Researcher: The target is a bacterial PIN domain-containing protein: MTAGSFLADTQIILWSIKDDPRLSEEHRAVLASDATVYASAASVWEIAIKRSIGKLDVPDDLPALLPRMQFQPLTITFQHAHVVGRLPRHHGDPFDRLLIAQAQVENLTILTADKQFALYDVALA

The starting minibinder is: MSSSEYYDEELEGAIVKMAEAIGVNREVAEEIAEMYVSGELDDDTLDELVEKGYITEEQKVVLRLMRDMYEEYLESQ

Predicted complex (target, then binder):
Amino acid sequence: MTAGSFLADTQIILWSIKDDPRLSEEHRAVLASDATVYASAASVWEIAIKRSIGKLDVPDDLPALLPRMQFQPLTITFQHAHVVGRLPRHHGDPFDRLLIAQAQVENLTILTADKQFALYDVALA
Amino acid sequence: MSSSEYYDEELEGAIVKMAEAIGVNREVAEEIAEMYVSGELDDDTLDELVEKGYITEEQKVVLRLMRDMYEEYLESQ
């Protein structure tokens, strides 16, 4: 069911882990529901890169933490890679463009606070 | 921050897992991850891996994307 299947952007994942007050009540309700919420390997990779260069301070055990917080893993496929190559560069962040491609291919609604996602043909919450 | 933190096992491990998820053999994925973080995974190297049968053309597409996204991110900081 498409209404119950979501893809969290990286910021939503990080805010959820930290119980950050910037996480909206609407997003909290989705995360607390029975809906399936994916965390992409692209977000794990983005976090690993940013941590390695000193831009993020996150728990070392992030990959183990995500399933405990009920995130479902979403791998990167060659179809996702093909689609992202055709996306216009409205969003400057390549990780976010890949999330958009995954959401389009997998028919997922993206949980995000980033208004730039609205420039793409993708369902947002 | 020391330069060794750029190449910690967590980053390489994430790349290995992504490569394995698209069907790359673990031993090959580990070599790719090393080349990835060292900046040595160029187009000629990717083409050679395909020619020698270590990865498929489809796997090359995903690996090139991963490299290009990493390089784009590094250039932006």

Modeller: All structures and binding effects here are computed rather than measured, and may be mistaken.

Researcher: The first mutant has asparagine in place of the binder's Glu10, which forms a salt bridge with target Arg51 but sits near the like-charged Asp60. Should it go into affinity maturation?

Modeller: It is optional; predicted binding seems unaffected, so the starting sequence remains the working design. Asn10 only grazes target Ala48. Losing the attraction and the repulsion together may roughly cancel out.

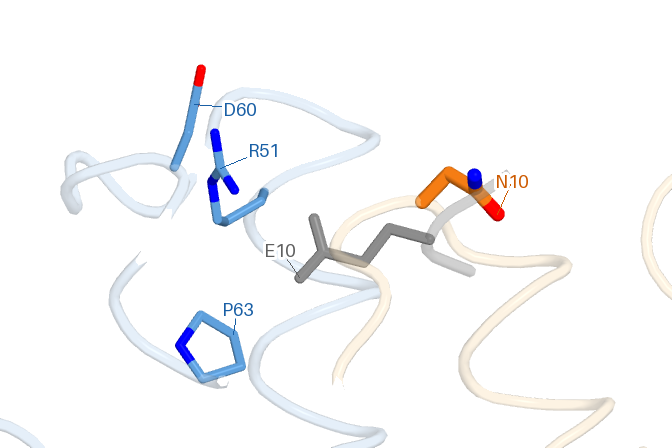
Asparagine (orange) in place of binder Glu10 (gray), with target Arg51, Asp60 and Pro63 in blue. The close-ups each come from a single predicted structure, whose polar contacts are dashed; the text follows the consensus of the predictions, so the two can differ.

Researcher: Take aspartate in place of Glu10, with valine in place of Gln77, which brushes target Ile53 and Lys55. Does that compromise recognition?

Modeller: No, predicted recognition is about the same, and neither is kept. Asp10 has no lasting contact, and Val77 skims target Lys55. The salt bridge again looks dispensable.

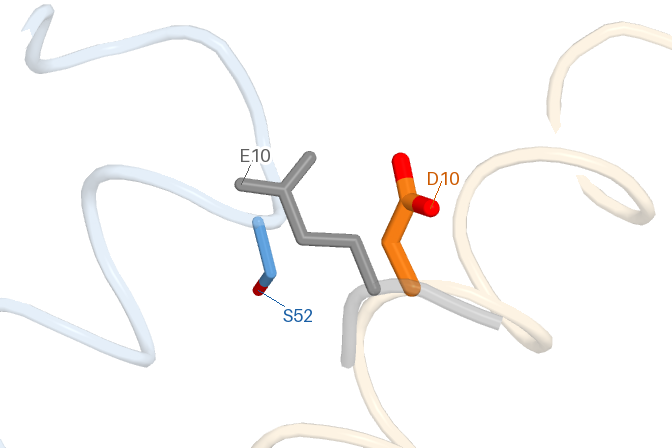
Aspartate in place of Glu10, with target Ser52 and the old binder overlaid on the new pose.

Researcher: Leu65, in binder helix 4, rests against target Ala81, Val84 and Leu98. Does tryptophan there, with glutamine in place of Glu10, confer improved recognition?

Modeller: No, predicted recognition worsens greatly, and no reliable bound arrangement emerges. Tryptophan may be too bulky for that patch, though its effect is not isolated.

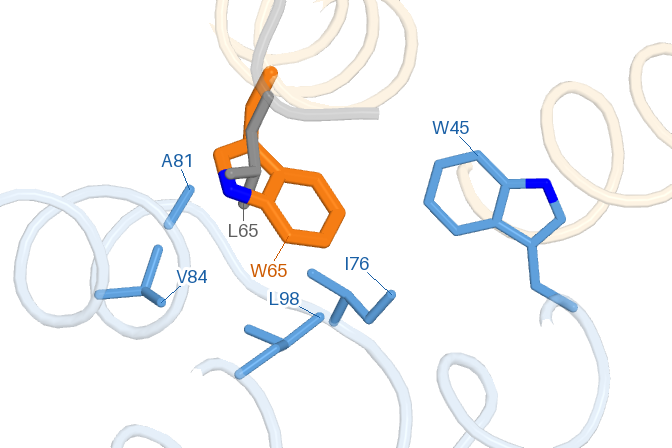
Tryptophan in place of Leu65, with target Trp45, Ile76, Ala81, Val84 and Leu98.

Researcher: Should we advance methionine in place of Leu11, which contacts target Ala48 and Ile49, with threonine in place of Glu58, which lies against target Phe78?

Modeller: No; the pair seems to undermine predicted binding severely. The binder cannot be placed with confidence, and either substitution could be disturbing the packing.

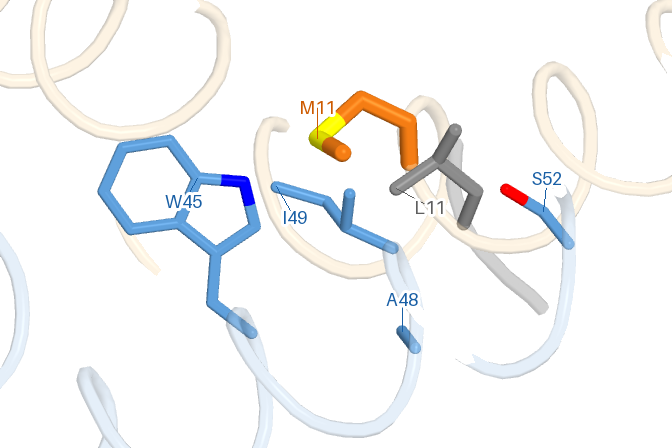
Methionine in place of Leu11, overlaid on the earlier pose, with target Trp45, Ala48, Ile49 and Ser52.

Researcher: Does proline in place of Tyr6, a binder loop residue with no stable target contact, compromise recognition?

Modeller: No, modelled recognition is essentially unaffected, and the working design stands. Pro6 also stays free of the target, and the loop presumably tolerates its rigidity.

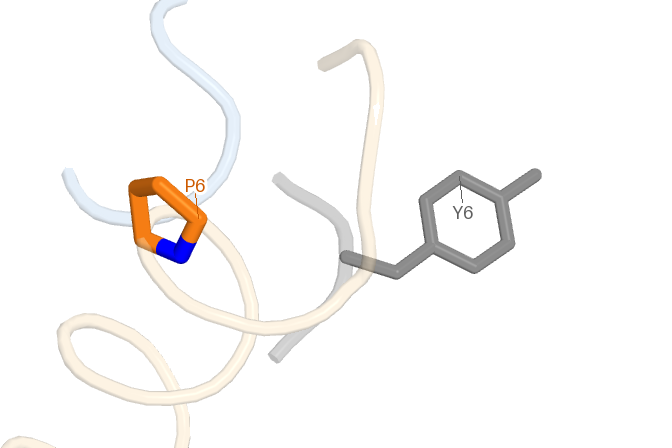
Proline in place of Tyr6, with the old binder overlaid on the new pose and no target residue close enough to draw.

Researcher: Binder Glu72 forms salt bridges with target Arg89 and Arg97 and touches Pro94. Does alanine in its place improve recognition?

Modeller: No, predicted recognition worsens, and the pose becomes uncertain. Alanine cannot pair with either arginine, which suggests that the carboxylate helps anchor helix 4.

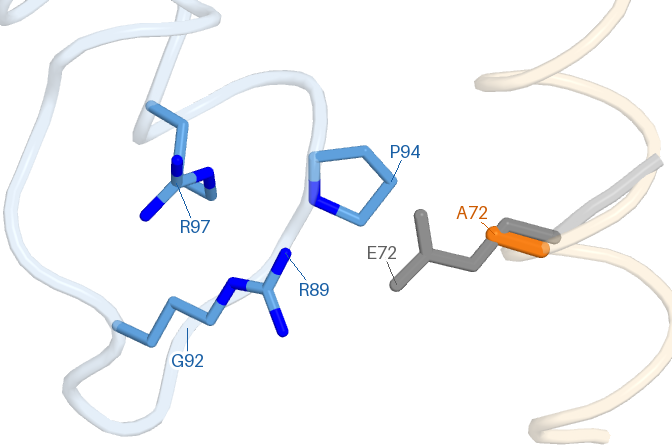
Alanine in place of Glu72, with target Arg89, Gly92, Pro94 and Arg97.

Researcher: Should maturation include alanine in place of Ile15, which grazes target Trp45, and valine in place of Leu65, on the target's Ala81, Val84 and Leu98 patch?

Modeller: They are optional; computed binding seems unchanged, and they are not carried forward. Val65 loses target Leu98, while binder Ala14 and Ala15 settle against Trp45, perhaps compensating.

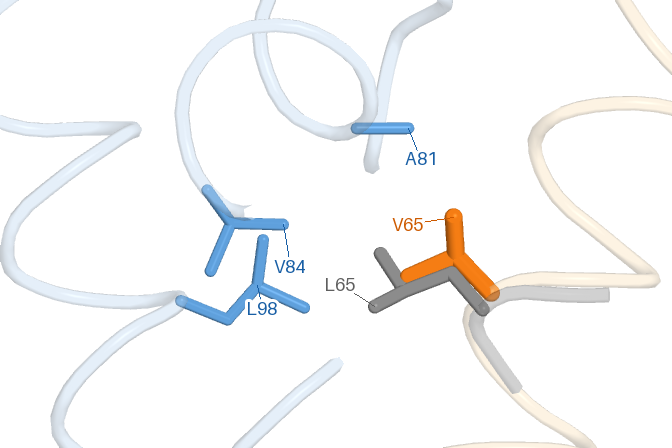
Valine in place of Leu65, with target Ala81, Val84 and Leu98.

Researcher: Met18, in binder helix 1, lies against target Trp45 and Ile76. Does isoleucine in its place compromise recognition?

Modeller: No, predicted recognition improves greatly, and this becomes the working design. Ile18 keeps both contacts and adds target Ala41. Binder Ile22 gains target Phe78, although Leu65 loses target Leu98. A branched, less flexible side chain probably fits this hydrophobic surface more snugly and gives up less freedom on binding.

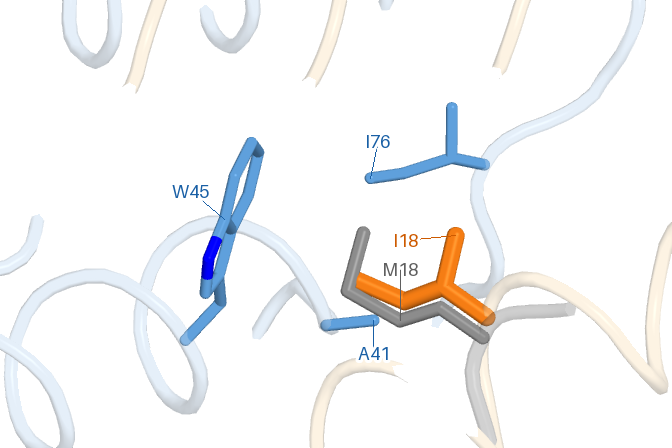
Isoleucine in place of Met18, with target Ala41, Trp45 and Ile76.

Researcher: Does recognition improve with aspartate in place of Glu10, still paired with target Arg51, and tryptophan in place of Leu74, which skims target Ile49 and Ile53?

Modeller: No, it is predicted to worsen sharply. Trp74 meets target Ile53, but Asp10 only brushes Ala48, and target Arg51 loses both the salt bridge and binder Tyr7. Aspartate was tolerated earlier, so suspicion leans toward the bulky tryptophan, without proof.

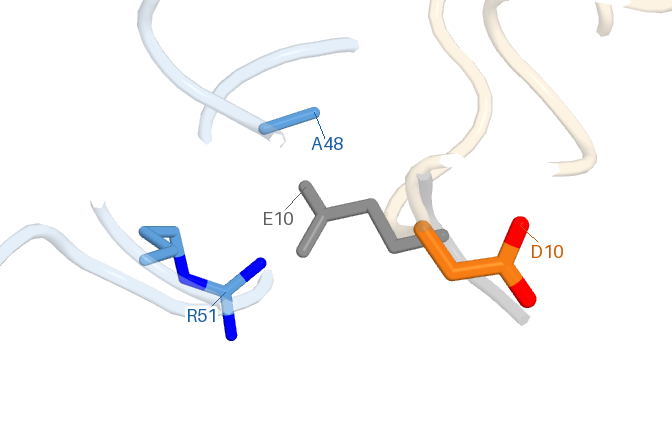
Aspartate in place of Glu10, with target Ala48 and Arg51.

Researcher: Should proline in place of Ile15, which lightly touches target Trp45, go into maturation?

Modeller: No; it seems to undermine predicted binding badly, leaving no dependable pose. Proline lacks the backbone hydrogen bond donor that a helix needs, so it likely distorts helix 1 where alanine did not.

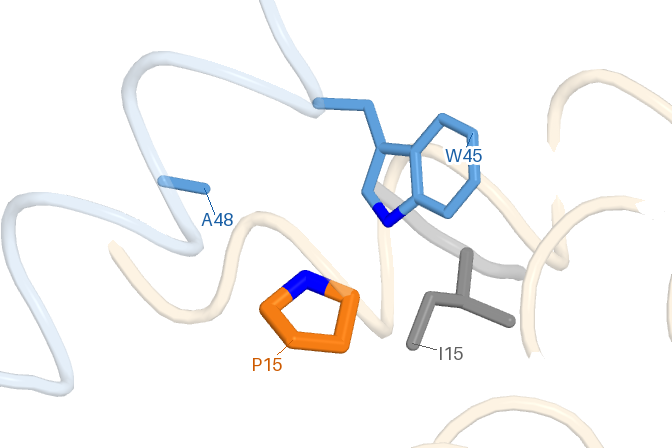
Proline in place of Ile15, with target Trp45 and Ala48.

Researcher: Consider asparagine in place of Glu10, the partner of target Arg51, with glutamate in place of Arg26, a helix 2 residue without persistent target contact. Is recognition compromised?

Modeller: No, predicted recognition improves, and both join the working design. Asn10 grazes target Ala48 and Arg51, while Glu26 stays unengaged. Binder Tyr6 now meets target Pro73 and Thr75, and Tyr7 leaves target Arg51 and Ser52 to hydrogen-bond with the Ala39 backbone. Binder Leu11 loses target Ala48. This rearrangement may explain the gain, but asparagine alone was neutral in the starting design, so neither substitution can take sole credit.

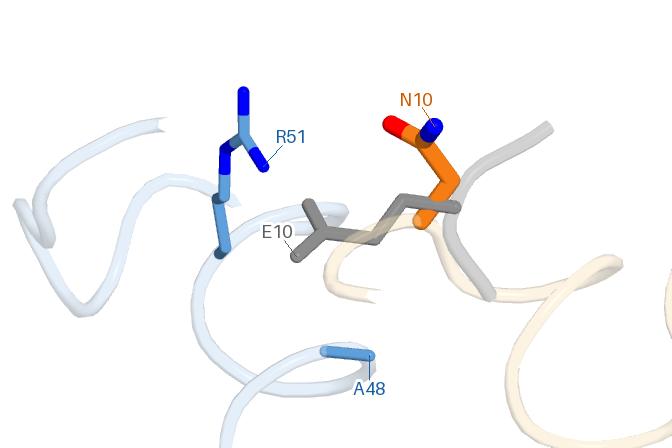
Asparagine in place of Glu10, with target Ala48 and Arg51.

Researcher: Does recognition improve with serine in place of Asp8, which brushes target Val44 and Pro63, and phenylalanine in place of Met66, which rests on target Trp45?

Modeller: No, modelled recognition is far worse. Phe66 touches target Trp45 and Ile76, but Ser8 holds no contact, and binder Tyr6, Tyr7 and Glu9 lose target Thr75, Pro73 and Asp60, respectively. Either the rigid ring or the altered loop could be shifting the binder.

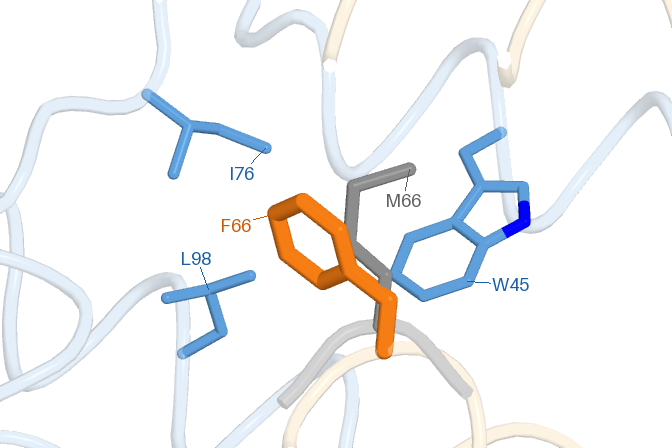
Phenylalanine in place of Met66, with target Trp45, Ile76 and Leu98.

Researcher: Should we advance isoleucine in place of Tyr6, now against target Pro73 and Thr75, with phenylalanine in place of Ile22, which grazes target Ile76?

Modeller: No; they are expected to weaken binding greatly. Phe22 still only grazes Ile76, Ile6 disengages, and binder Tyr7 loses target Ala39, Val44 and Pro63. Tyr6 was replaceable when it touched nothing, but may now steady the loop; a cost from Phe22 is also possible.

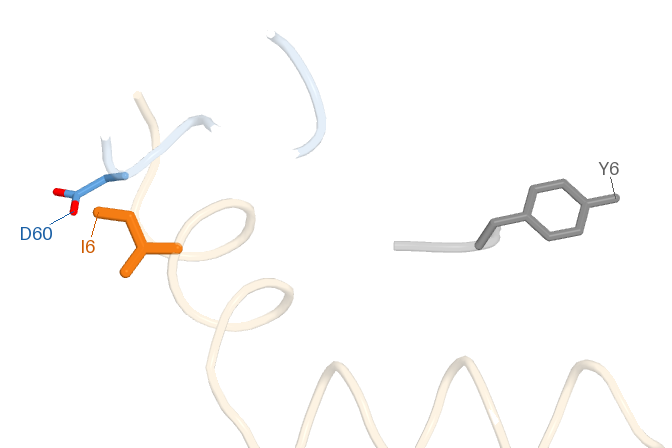
Isoleucine in place of Tyr6, with target Asp60 and the old binder overlaid on the new pose.

Researcher: Does glutamine in place of Met66, against target Trp45, compromise recognition?

Modeller: Yes, predicted recognition is severely compromised, with no trustworthy pose. Glutamine is about as long as methionine, so the likely problem is burying a polar amide against the target's aromatic ring.

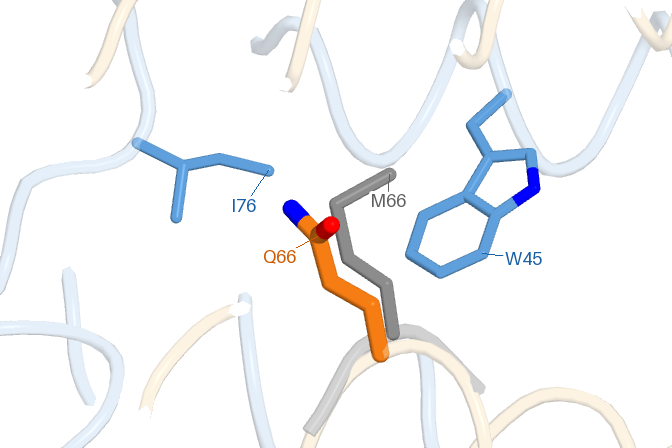
Glutamine in place of Met66, with target Trp45 and Ile76.

Researcher: Binder Met69 nestles among target Trp45, Pro94, Phe95 and Leu98, while Asn10 skims target Ala48 and Arg51. Do tyrosine in place of Met69 and methionine in place of Asn10 improve recognition?

Modeller: No, computed recognition falls steeply, and the binder's placement is unresolved. That pocket may not accept a stiff ring with a hydroxyl, though Met10 could contribute.

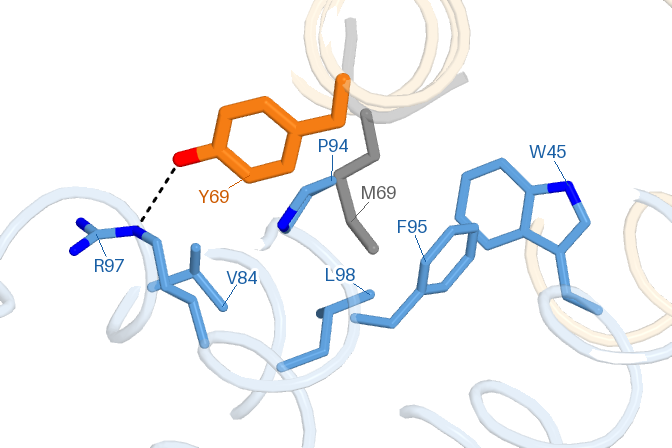
Tyrosine in place of Met69, with target Trp45, Val84, Pro94, Phe95, Arg97 and Leu98.

Researcher: Should tryptophan in place of Asn10, with its light hold on target Ala48 and Arg51, go into maturation?

Modeller: No; it seems to undermine predicted binding. Trp10 reaches target Ile47, Arg51, Val58, Leu62 and Pro63, binder Asp8 pairs with Arg51, and Leu11 regains target Ala48. However, binder Tyr6 loses its packing and Tyr7 its hydrogen bond. The new contacts apparently fail to repay the loss of that loop arrangement.

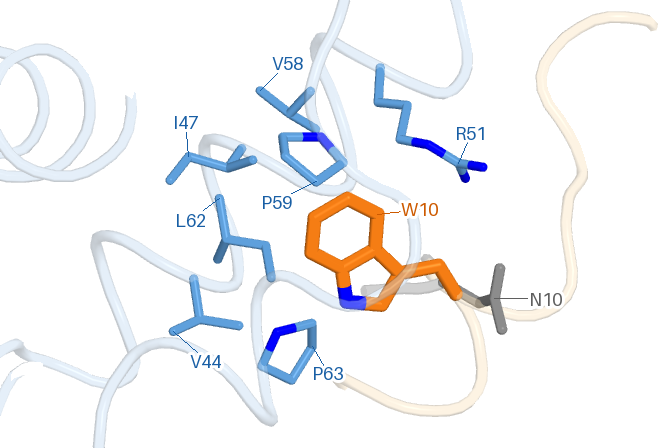
Tryptophan in place of Asn10, with target residues including Ile47, Arg51, Val58, Leu62 and Pro63.

Researcher: Take isoleucine in place of Tyr36, which has lost its initial contact with target Trp45, and phenylalanine in place of Tyr73, against target Ile49, Lys50, Ile53 and Phe95. Does recognition suffer?

Modeller: No, predicted recognition improves, and both enter the working design. Ile36 makes no stable contact, and Phe73 keeps all those partners except Ile53. The contacts do not explain the gain. Shedding a hydroxyl in nonpolar surroundings might help, as might altered packing within the binder.

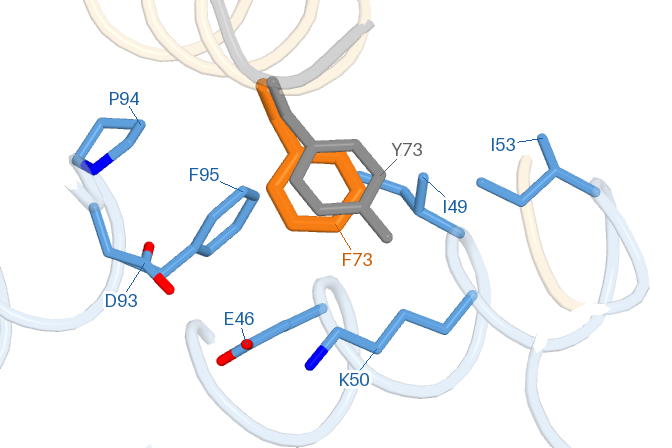
Phenylalanine in place of Tyr73, with target residues including Ile49, Lys50, Ile53 and Phe95.

Researcher: Does recognition improve with alanine in place of Leu11, on target Ile49, and isoleucine in place of Glu58, on target Phe78?

Modeller: No, it is predicted to be much worse, with no convincing pose. Alanine may be too short to reach Ile49, but these binder positions have only changed together, so their effects cannot be separated.

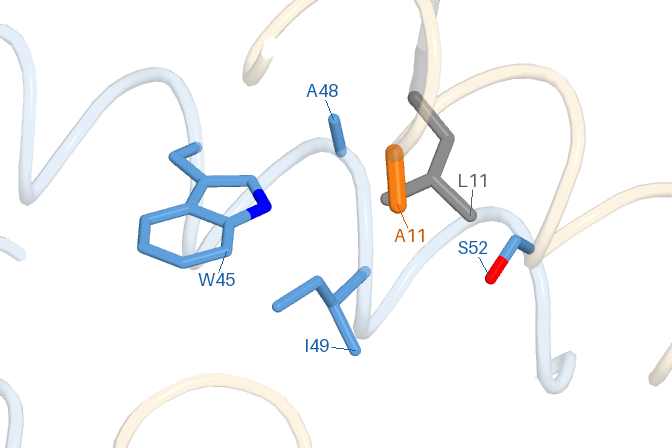
Alanine in place of Leu11, overlaid on the earlier pose, with target Trp45, Ala48, Ile49 and Ser52.

Researcher: Should we advance leucine in place of both Val62, which touches target Phe78, and Met69, in the target's Trp45, Pro94, Phe95 and Leu98 pocket?

Modeller: No; modelled binding seems to suffer heavily. Leu62 trades Phe78 for target Ile76 and Thr77, and Leu69 loses Trp45 and Leu98. Binder Ile18 loses target Ile76, though Tyr7 gains target Ser52. Both substitutions stay hydrophobic, so shape probably matters at one or both sites.

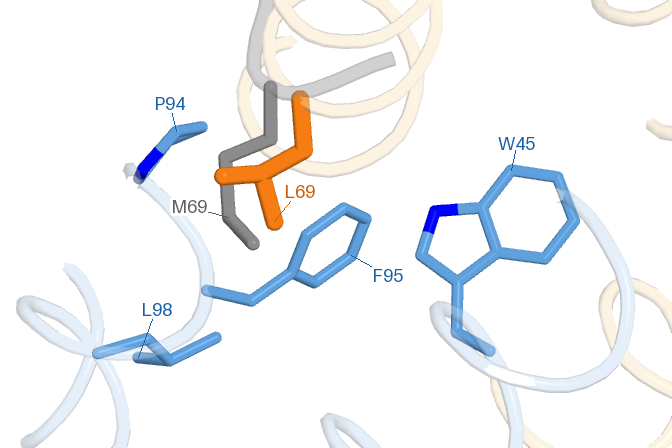
Leucine in place of Met69, with target Trp45, Pro94, Phe95 and Leu98.

Researcher: Which design is best overall?

Modeller: The one carrying Asn10, Ile18, Glu26, Ile36 and Phe73, which has a confidently modelled interface and is predicted to bind far better than the start: MSSSEYYDENLEGAIVKIAEAIGVNEEVAEEIAEMIVSGELDDDTLDELVEKGYITEEQKVVLRLMRDMYEEFLESQ

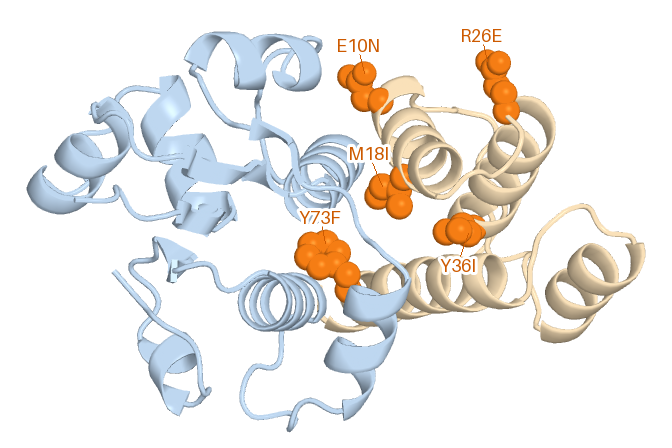
The final complex, with the target pale blue, the binder pale orange and side chains that differ from the start as orange spheres.

Researcher: What does this target want from a binder?

Modeller: The predictions favor closely fitted hydrophobic side chains from helices 1 and 4 around target Trp45, notably branched Ile18, the clearest single gain, and flexible Met66 and Met69. Around them, binder Leu11 and Phe73 cover target Ile49, Glu58 and Val62 meet target Phe78, and a modest aliphatic residue at 65 covers target Ala81 and Val84. They also favor an acidic residue at binder position 72, facing target Arg89 and Arg97, whereas the salt bridge from position 10 is expendable.

They argue against proline within helix 1, a polar residue at 66 and tryptophan at 10. Less certainly, because the evidence comes from paired substitutions, they discourage large aromatics at binder positions 65, 66, 69 and 74, and disturbing Tyr6 and Tyr7 once that loop engages the target.